Q: What is the target, and where does the binder sit on it?

A: It is an ASCH domain-containing protein, or possibly one domain of it. The site spans strands and neighbouring helical residues, mixing hydrophobic and aromatic side chains with several charged ones.

Q: The target sequence is: MADKKEERRLVEGKYLMYKNRPLVREGNTICYGDMSEKCILVLEIISYKKVDGHEVPDTILIQIIDSKDPTRIIKQGTKEGLYDAFSMGVVWLDVALRQAD

The starting minibinder, 81 residues long, is: QPSPLESLSDLADDVFGGKPSPDWKKNIENIKQAIKNGEITEEYVEDAFSMLEDFIDSMPNKKEAAKKKAILKAYLKEILQ

Predicted structure:
Amino acid sequence: MADKKEERRLVEGKYLMYKNRPLVREGNTICYGDMSEKCILVLEIISYKKVDGHEVPDTILIQIIDSKDPTRIIKQGTKEGLYDAFSMGVVWLDVALRQAD
Amino acid sequence: QPSPLESLSDLADDVFGGKPSPDWKKNIENIKQAIKNGEITEEYVEDAFSMLEDFIDSMPNKKEAAKKKAILKAYLKEILQ
Repeated sequence: MADKKEERRLVEGKYLMYKNRPLVREGNTICYGDMSEKCILVLEIISYKKVDGHEVPDTILIQIIDSKDPTRIIKQGTKEGLYDAFSMGVVWLDVALRQAD
Repeated sequence: QPSPLESLSDLADDVFGGKPSPDWKKNIENIKQAIKNGEITEEYVEDAFSMLEDFIDSMPNKKEAAKKKAILKAYLKEILQ
């Protein structure tokens, strides 16, 4: 019972395969990466701004984290806007994945 | 033949790049066939494109955002027709 609910929560958000990696959004958290690789990209929306009466993401925390230990942050920083944060995060991810263990 | 998820990935890359690739019609057709076969749903495709739109709407360069959004909207229209 708990396992079924937990599995459903893992896929309840929006998701897309992008360049052979899952891109998944749940609320303020966006994850990009294959869990079988050593690290993944996590974007956290930490603030919103109003544009024409609507809330849009503003400050984004960018993290490259160990896929087996999510408390281990390999690299982090901030950027304004999801698109620019994602673009920067993908570069960091690719660099981190090329480094030897 | 690419999977429908691979075809969606290629279309997302077109949207982010701001121009259709030469294969865009094949990718659209593949996704439409997958919907007809019950492999994926229209709702899933709409949700995936909505996520892409959220990324585009966050872009500071409104001119570039408009180009990418026009491609996204055109692709979604083609898939749902």

How do they meet?

A: All structures and binding outcomes here are predictions from a modelled interface, not measurements. The binder's first helix lies against target Met17, Tyr18, Lys19 and Tyr83. Its third helix covers a patch including target Leu16, Arg25, Leu82 and Phe86. Each design makes one replacement in the parent sequence, meaning the best so far, and is compared with it.

Q: Binder Phe55, in the third helix, nestles among target Leu23, Ile30, Leu82, Tyr83 and Phe86. Does p.Phe55Trp make the binder bind better?

A: No, it is predicted to bind far worse. No reliable bound arrangement emerges, so there are no new contacts to interpret. The larger ring may not fit this hydrophobic pocket.

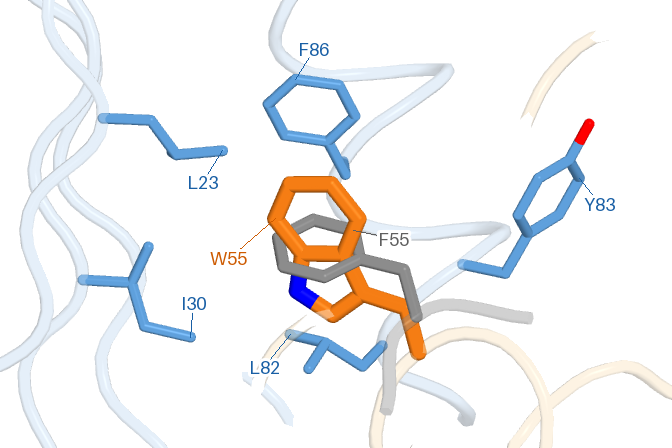
Binder p.Phe55Trp is shown with the old side chain gray, the new one orange, and target Leu23, Ile30, Leu82, Tyr83 and Phe86 blue. These views use one predicted model apiece and draw its polar contacts as dashes; the description keeps to bonds found in a majority of the models.

Q: In the first helix, binder Asp13 rests against target Tyr18, hydrogen-bonds to it, and forms a salt bridge with target Lys19. How does p.Asp13Gln affect the thermodynamic favourability of binding?

A: It goes down in the prediction. Glutamine still leans on Tyr18, but the hydrogen bond and salt bridge disappear, which probably accounts for the loss.

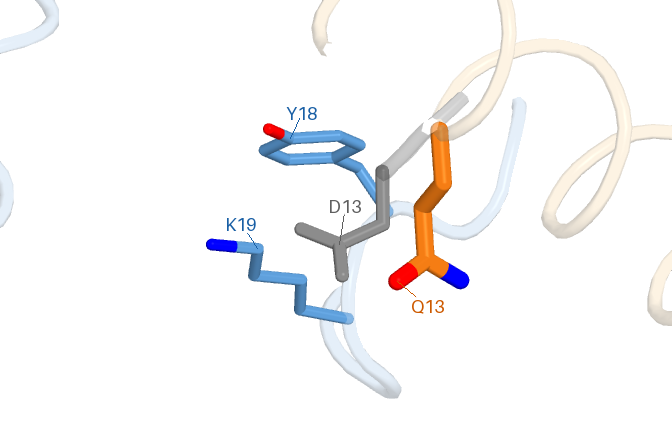
Binder p.Asp13Gln is shown beside target Tyr18 and Lys19.

Q: Binder Phe16, also in the first helix, touches target Tyr18 and Tyr83, and its backbone hydrogen-bonds to Tyr83. Would I regret ordering p.Phe16Trp?

A: Probably; predicted binding gets worse. Tryptophan touches both tyrosines and adds target Phe86, while binder Ala12 and Pro60 reach target Leu16 and Asp84, respectively. However, the backbone hydrogen bond goes, as does the one from binder Asp13 to Tyr18. The bigger ring seems to disturb the polar contacts.

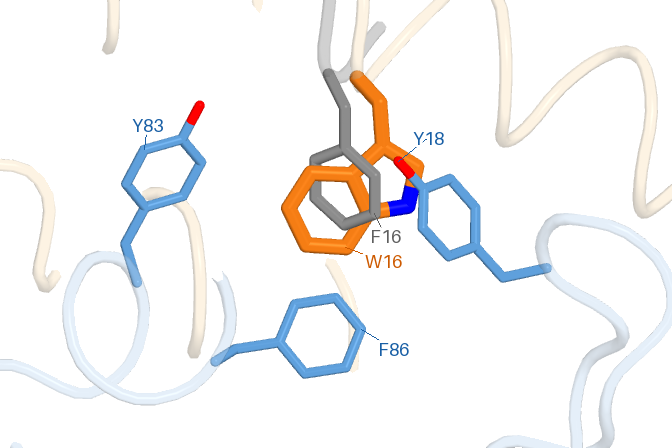
Binder p.Phe16Trp appears with target Tyr18, Tyr83 and Phe86.

Q: Binder Asp54, in the third helix, makes a salt bridge with target Arg25. Is complex formation favoured or disfavoured by p.Asp54Glu?

A: Favoured, according to the prediction, and this design becomes the parent sequence. Glutamate keeps the salt bridge and also lies against target Pro57 and Leu82. Its extra methylene probably supplies the reach for that nonpolar contact.

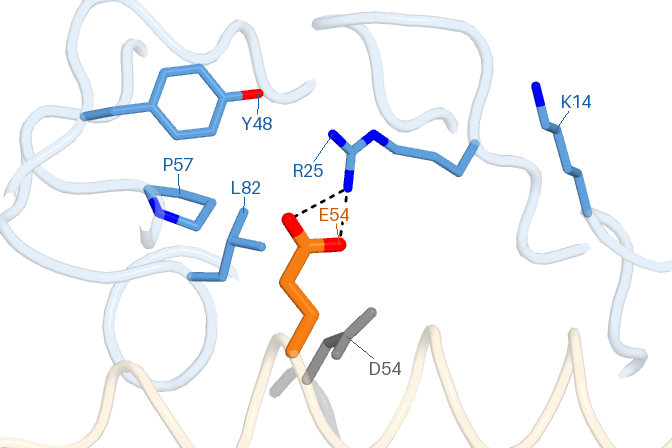
Binder p.Asp54Glu appears with target Lys14, Arg25, Tyr48, Pro57 and Leu82.

Q: Binder Ser9, in the first helix, hydrogen-bonds to the backbone of target Met17 and Lys19. If the binder carried p.Ser9Ile, would binding get stronger?

A: No, it is expected to weaken greatly, and the binder cannot be placed with confidence. Isoleucine has no hydroxyl for those bonds, and its branched side chain may crowd the target backbone.

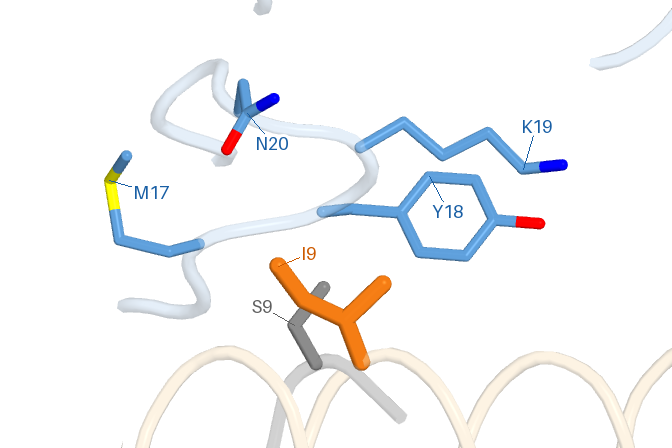
Binder p.Ser9Ile is drawn beside target Met17, Tyr18, Lys19 and Asn20.

Q: Back to binder Phe16, with its ring against target Tyr18 and Tyr83: does p.Phe16Ala improve binding?

A: No, modelled binding is far worse. Alanine only grazes Tyr18 and loses both the packing and the hydrogen bond with Tyr83. A methyl group apparently cannot span the space that the phenyl ring fills.

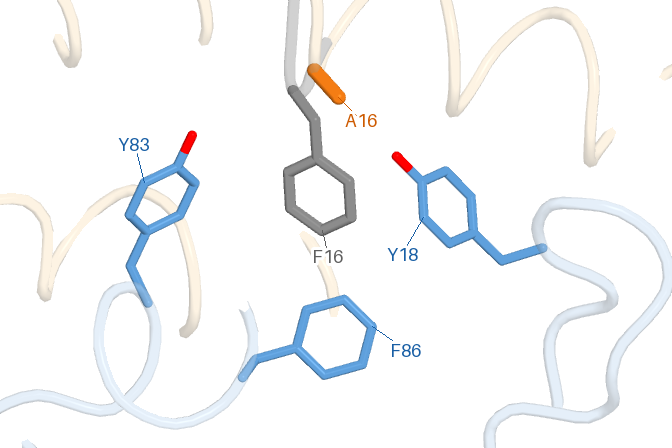
Binder p.Phe16Ala is shown with target Tyr18, Tyr83 and Phe86.

Q: Binder Glu54 pairs with target Arg25 and touches target Pro57 and Leu82. What does p.Glu54Met do to the favourability of binding?

A: It is predicted to be essentially unaffected, so the parent sequence keeps Glu54. Methionine gives up the salt bridge but lies against all three residues. This suggests that reach matters here, and that nonpolar packing can stand in for the charge pair.

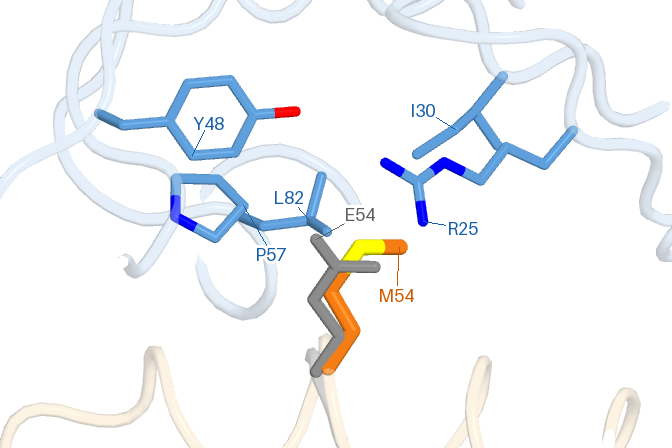
Binder p.Glu54Met is shown with target Arg25, Ile30, Tyr48, Pro57 and Leu82.

Q: Binder Leu5, early in the first helix, rests on target Met17. Is p.Leu5Gln a replacement I'd regret, binding-wise?

A: No, it improves predicted binding, and Gln5 joins Glu54 in the parent sequence. Glutamine rests on Met17 too, so the contacts don't explain the gain. A polar tip might simply suit a partly exposed position.

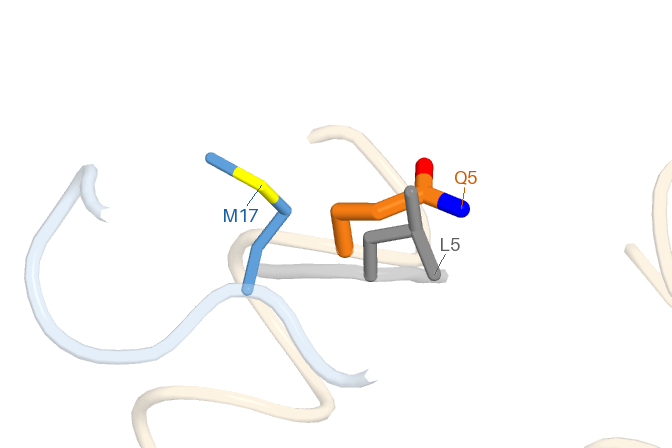
Binder p.Leu5Gln is drawn next to target Met17.

Q: In this parent sequence, binder Phe55 contacts target Ile30, Leu82 and Phe86. Does p.Phe55Ile favour or disfavour complex formation?

A: It strongly disfavours the modelled complex. Isoleucine touches target Leu82 and Tyr83 but misses Ile30 and Phe86, although binder Phe16 now meets Phe86. Hydrophobicity alone seems insufficient without the phenyl ring's length and flat shape.

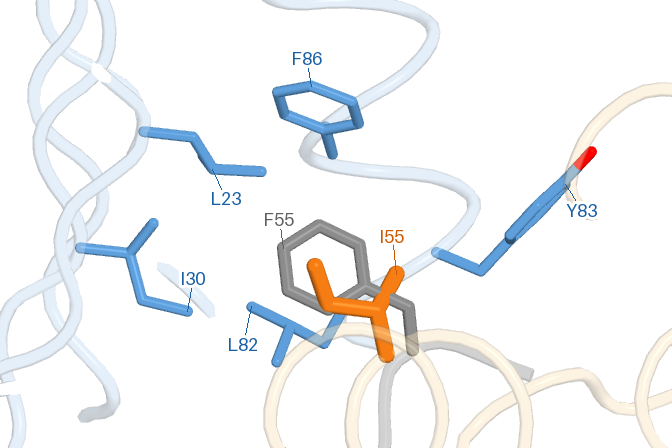
Binder p.Phe55Ile appears among target Leu23, Ile30, Leu82, Tyr83 and Phe86.

Q: Binder Tyr44, in the third helix, lies against target Tyr15 and hydrogen-bonds to its backbone. Would binding strengthen with p.Tyr44Phe?

A: No, it is expected to stay about the same, and Tyr44 is retained. Phenylalanine preserves the ring contact without the hydrogen bond, so the hydroxyl probably contributes little overall.

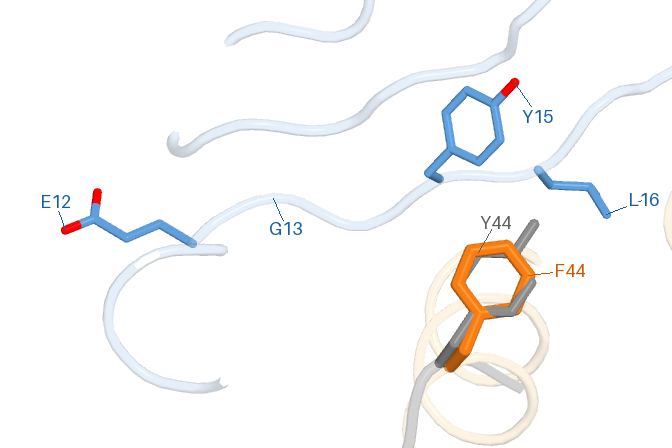
Binder p.Tyr44Phe appears with target Glu12, Gly13, Tyr15 and Leu16.

Q: Binder Leu52, in the same helix, sits against target Leu16. Does p.Leu52Tyr make it bind better?

A: No, it binds far worse in the prediction. Tyrosine leaves Leu16 and merely brushes target Met17. Binder Tyr44 picks up Leu16, but binder Asp13 and Met51 lose their packing against target Tyr18 and Lys14, respectively, and binder Phe16 loses its backbone hydrogen bond to target Tyr83. The bulky ring plausibly shifts how both helices sit.

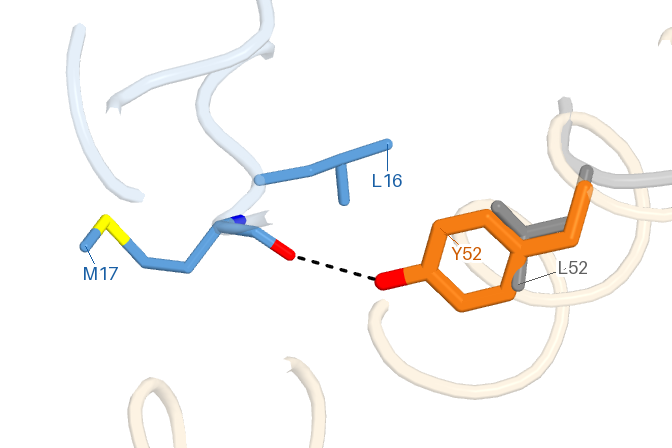
Binder p.Leu52Tyr is shown near target Leu16 and Met17.

Q: Binder Asp13 still has its hydrogen bond and packing with target Tyr18 and its salt bridge with target Lys19. How does the favourability of binding respond to p.Asp13Leu?

A: Computed favourability drops sharply. Leucine touches both residues but can make neither polar interaction. Nonpolar contact appears to be a poor substitute for a carboxylate here.

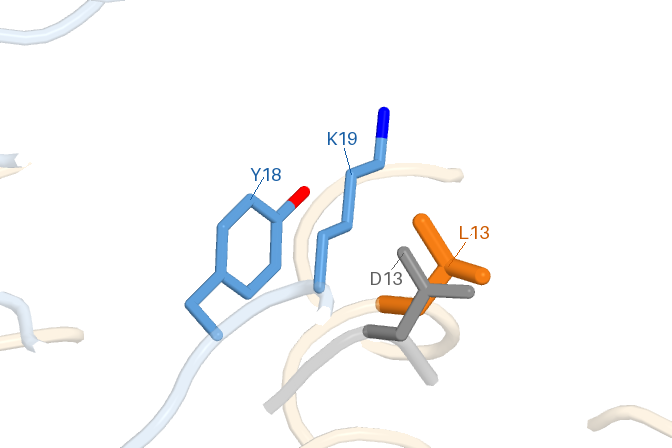
Binder p.Asp13Leu is drawn with target Tyr18 and Lys19.

Q: Given binder Phe55's contacts with target Ile30, Leu82 and Phe86, would I be sorry to order p.Phe55Val?

A: Probably; predicted binding gets much worse, with no dependable placement of the binder. Valine is likely too short for the pocket. Together with tryptophan and isoleucine, it points to a narrow preference for phenylalanine's size and shape.

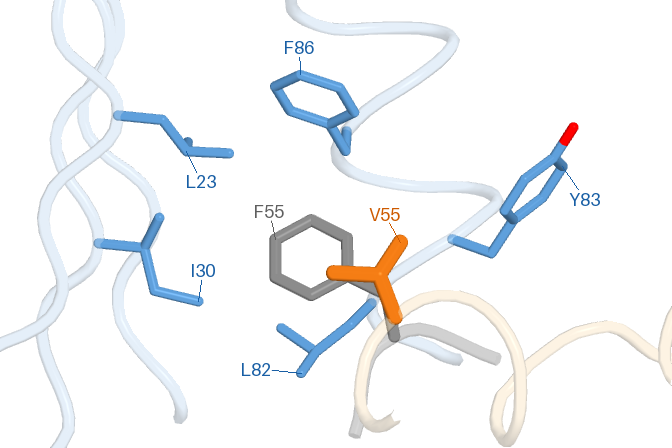
Binder p.Phe55Val is drawn among target Leu23, Ile30, Leu82, Tyr83 and Phe86.

Q: Binder Thr41 lies in a loop and has no persistent contact with the target. Is complex formation favoured or disfavoured by p.Thr41Asn?

A: Neither; the prediction is about the same, and the parent sequence keeps Thr41. Asparagine makes no lasting contact either, which is presumably why this exchange of small polar residues matters little.

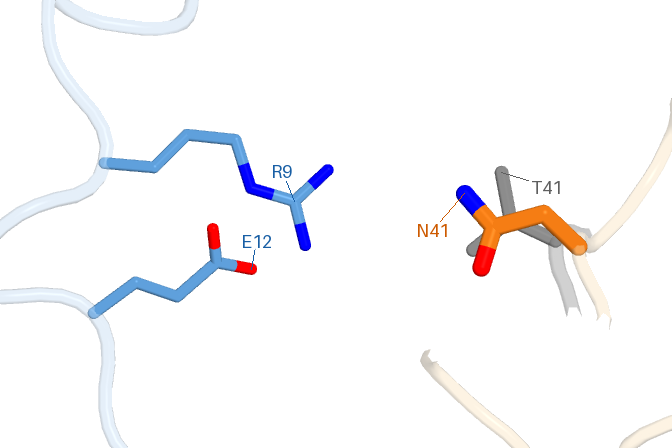
Binder p.Thr41Asn is shown with target Arg9 and Glu12.

Q: Suppose the binder carried p.Asp13Asn, at the position that hydrogen-bonds to target Tyr18 and pairs with target Lys19. Would binding get stronger?

A: No, it is predicted to weaken instead. Asparagine makes only glancing contact with both, although binder Ser9 gains a hydrogen bond to the backbone of target Met17. Since asparagine is nearly aspartate's size, the missing charge is the likely cause. Both amides cost less than leucine, suggesting that polarity softens the loss.

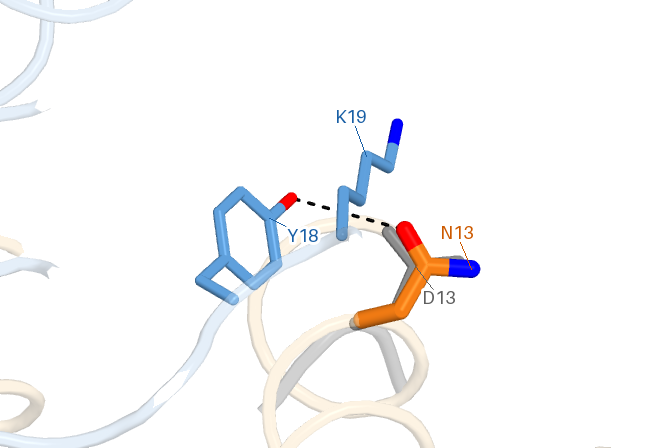
Binder p.Asp13Asn appears beside target Tyr18 and Lys19.

Q: Binder Ala12, in the first helix, tucks against target Tyr18. Does p.Ala12Leu give better binding?

A: No, computed binding is far worse. Leucine touches target Leu16 as well as Tyr18. Binder Phe16 reaches target Phe86, binder Tyr44 meets target Leu16, and binder Lys62 forms a salt bridge with target Asp52. Yet binder Met51 loses target Arg25, and binder Leu52 loses target Leu16. The added bulk may displace the third helix, at a cost the new contacts cannot repay.

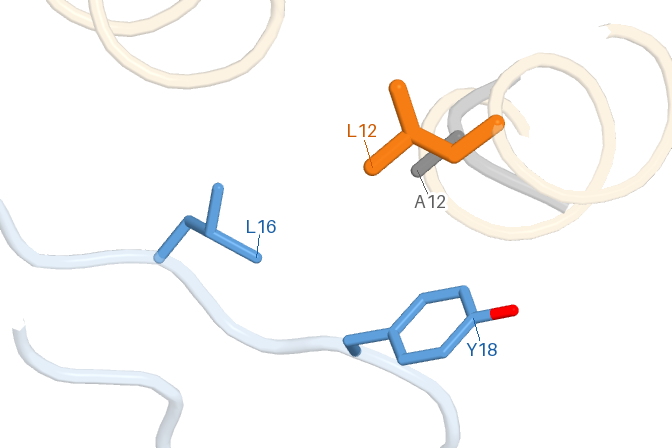
Binder p.Ala12Leu is shown with target Leu16 and Tyr18.

Q: Which design is best overall?

A: The one carrying p.Asp54Glu and p.Leu5Gln. It is predicted to bind far better than the starting binder, and its interface is modelled with confidence.

Its sequence is: QPSPQESLSDLADDVFGGKPSPDWKKNIENIKQAIKNGEITEEYVEDAFSMLEEFIDSMPNKKEAAKKKAILKAYLKEILQ

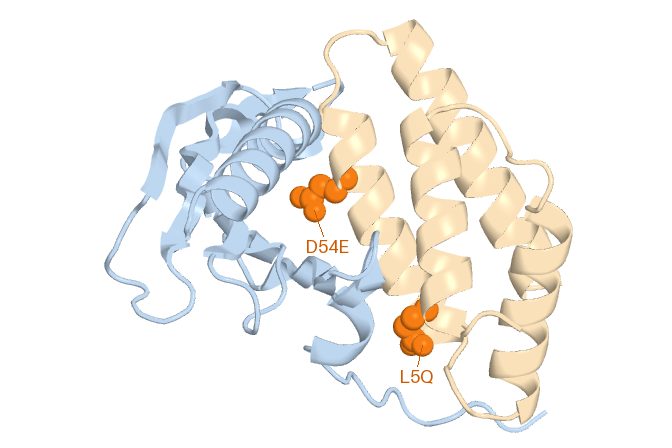
The whole final complex is shown with the target pale blue, the binder pale orange, and the changed binder side chains, Gln5 and Glu54, as orange spheres.

Q: So what does this target want from a binder?

A: The predictions favour closely fitted hydrophobic contacts supported by specific polar ones. The binder's Phe55 suits the pocket of target Ile30, Leu82 and Phe86, and its Phe16 spans target Tyr18 and Tyr83. Larger and smaller replacements fare worse at both. Along the binder's first helix, the predictions favour a small hydroxyl at position 9 for the target backbone, a compact alanine at 12, and aspartate at 13 for target Tyr18 and Lys19. Glutamine is preferred to leucine at 5, for unclear reasons.

In the binder's third helix, they favour leucine at 52 against target Leu16, and a long side chain at 54, glutamate or methionine, that reaches target Arg25 and Leu82. Binder Met51 and Ser58 also make extensive contacts, but no replacement tests them. Binder positions 41 and 44 tolerate the conservative replacements tried.

The changes to avoid are removing the charge at binder position 13, resizing either phenylalanine, and adding bulk at 9, 12 or 52. Even a replacement that gains contacts can lower predicted binding when existing ones are lost along the way.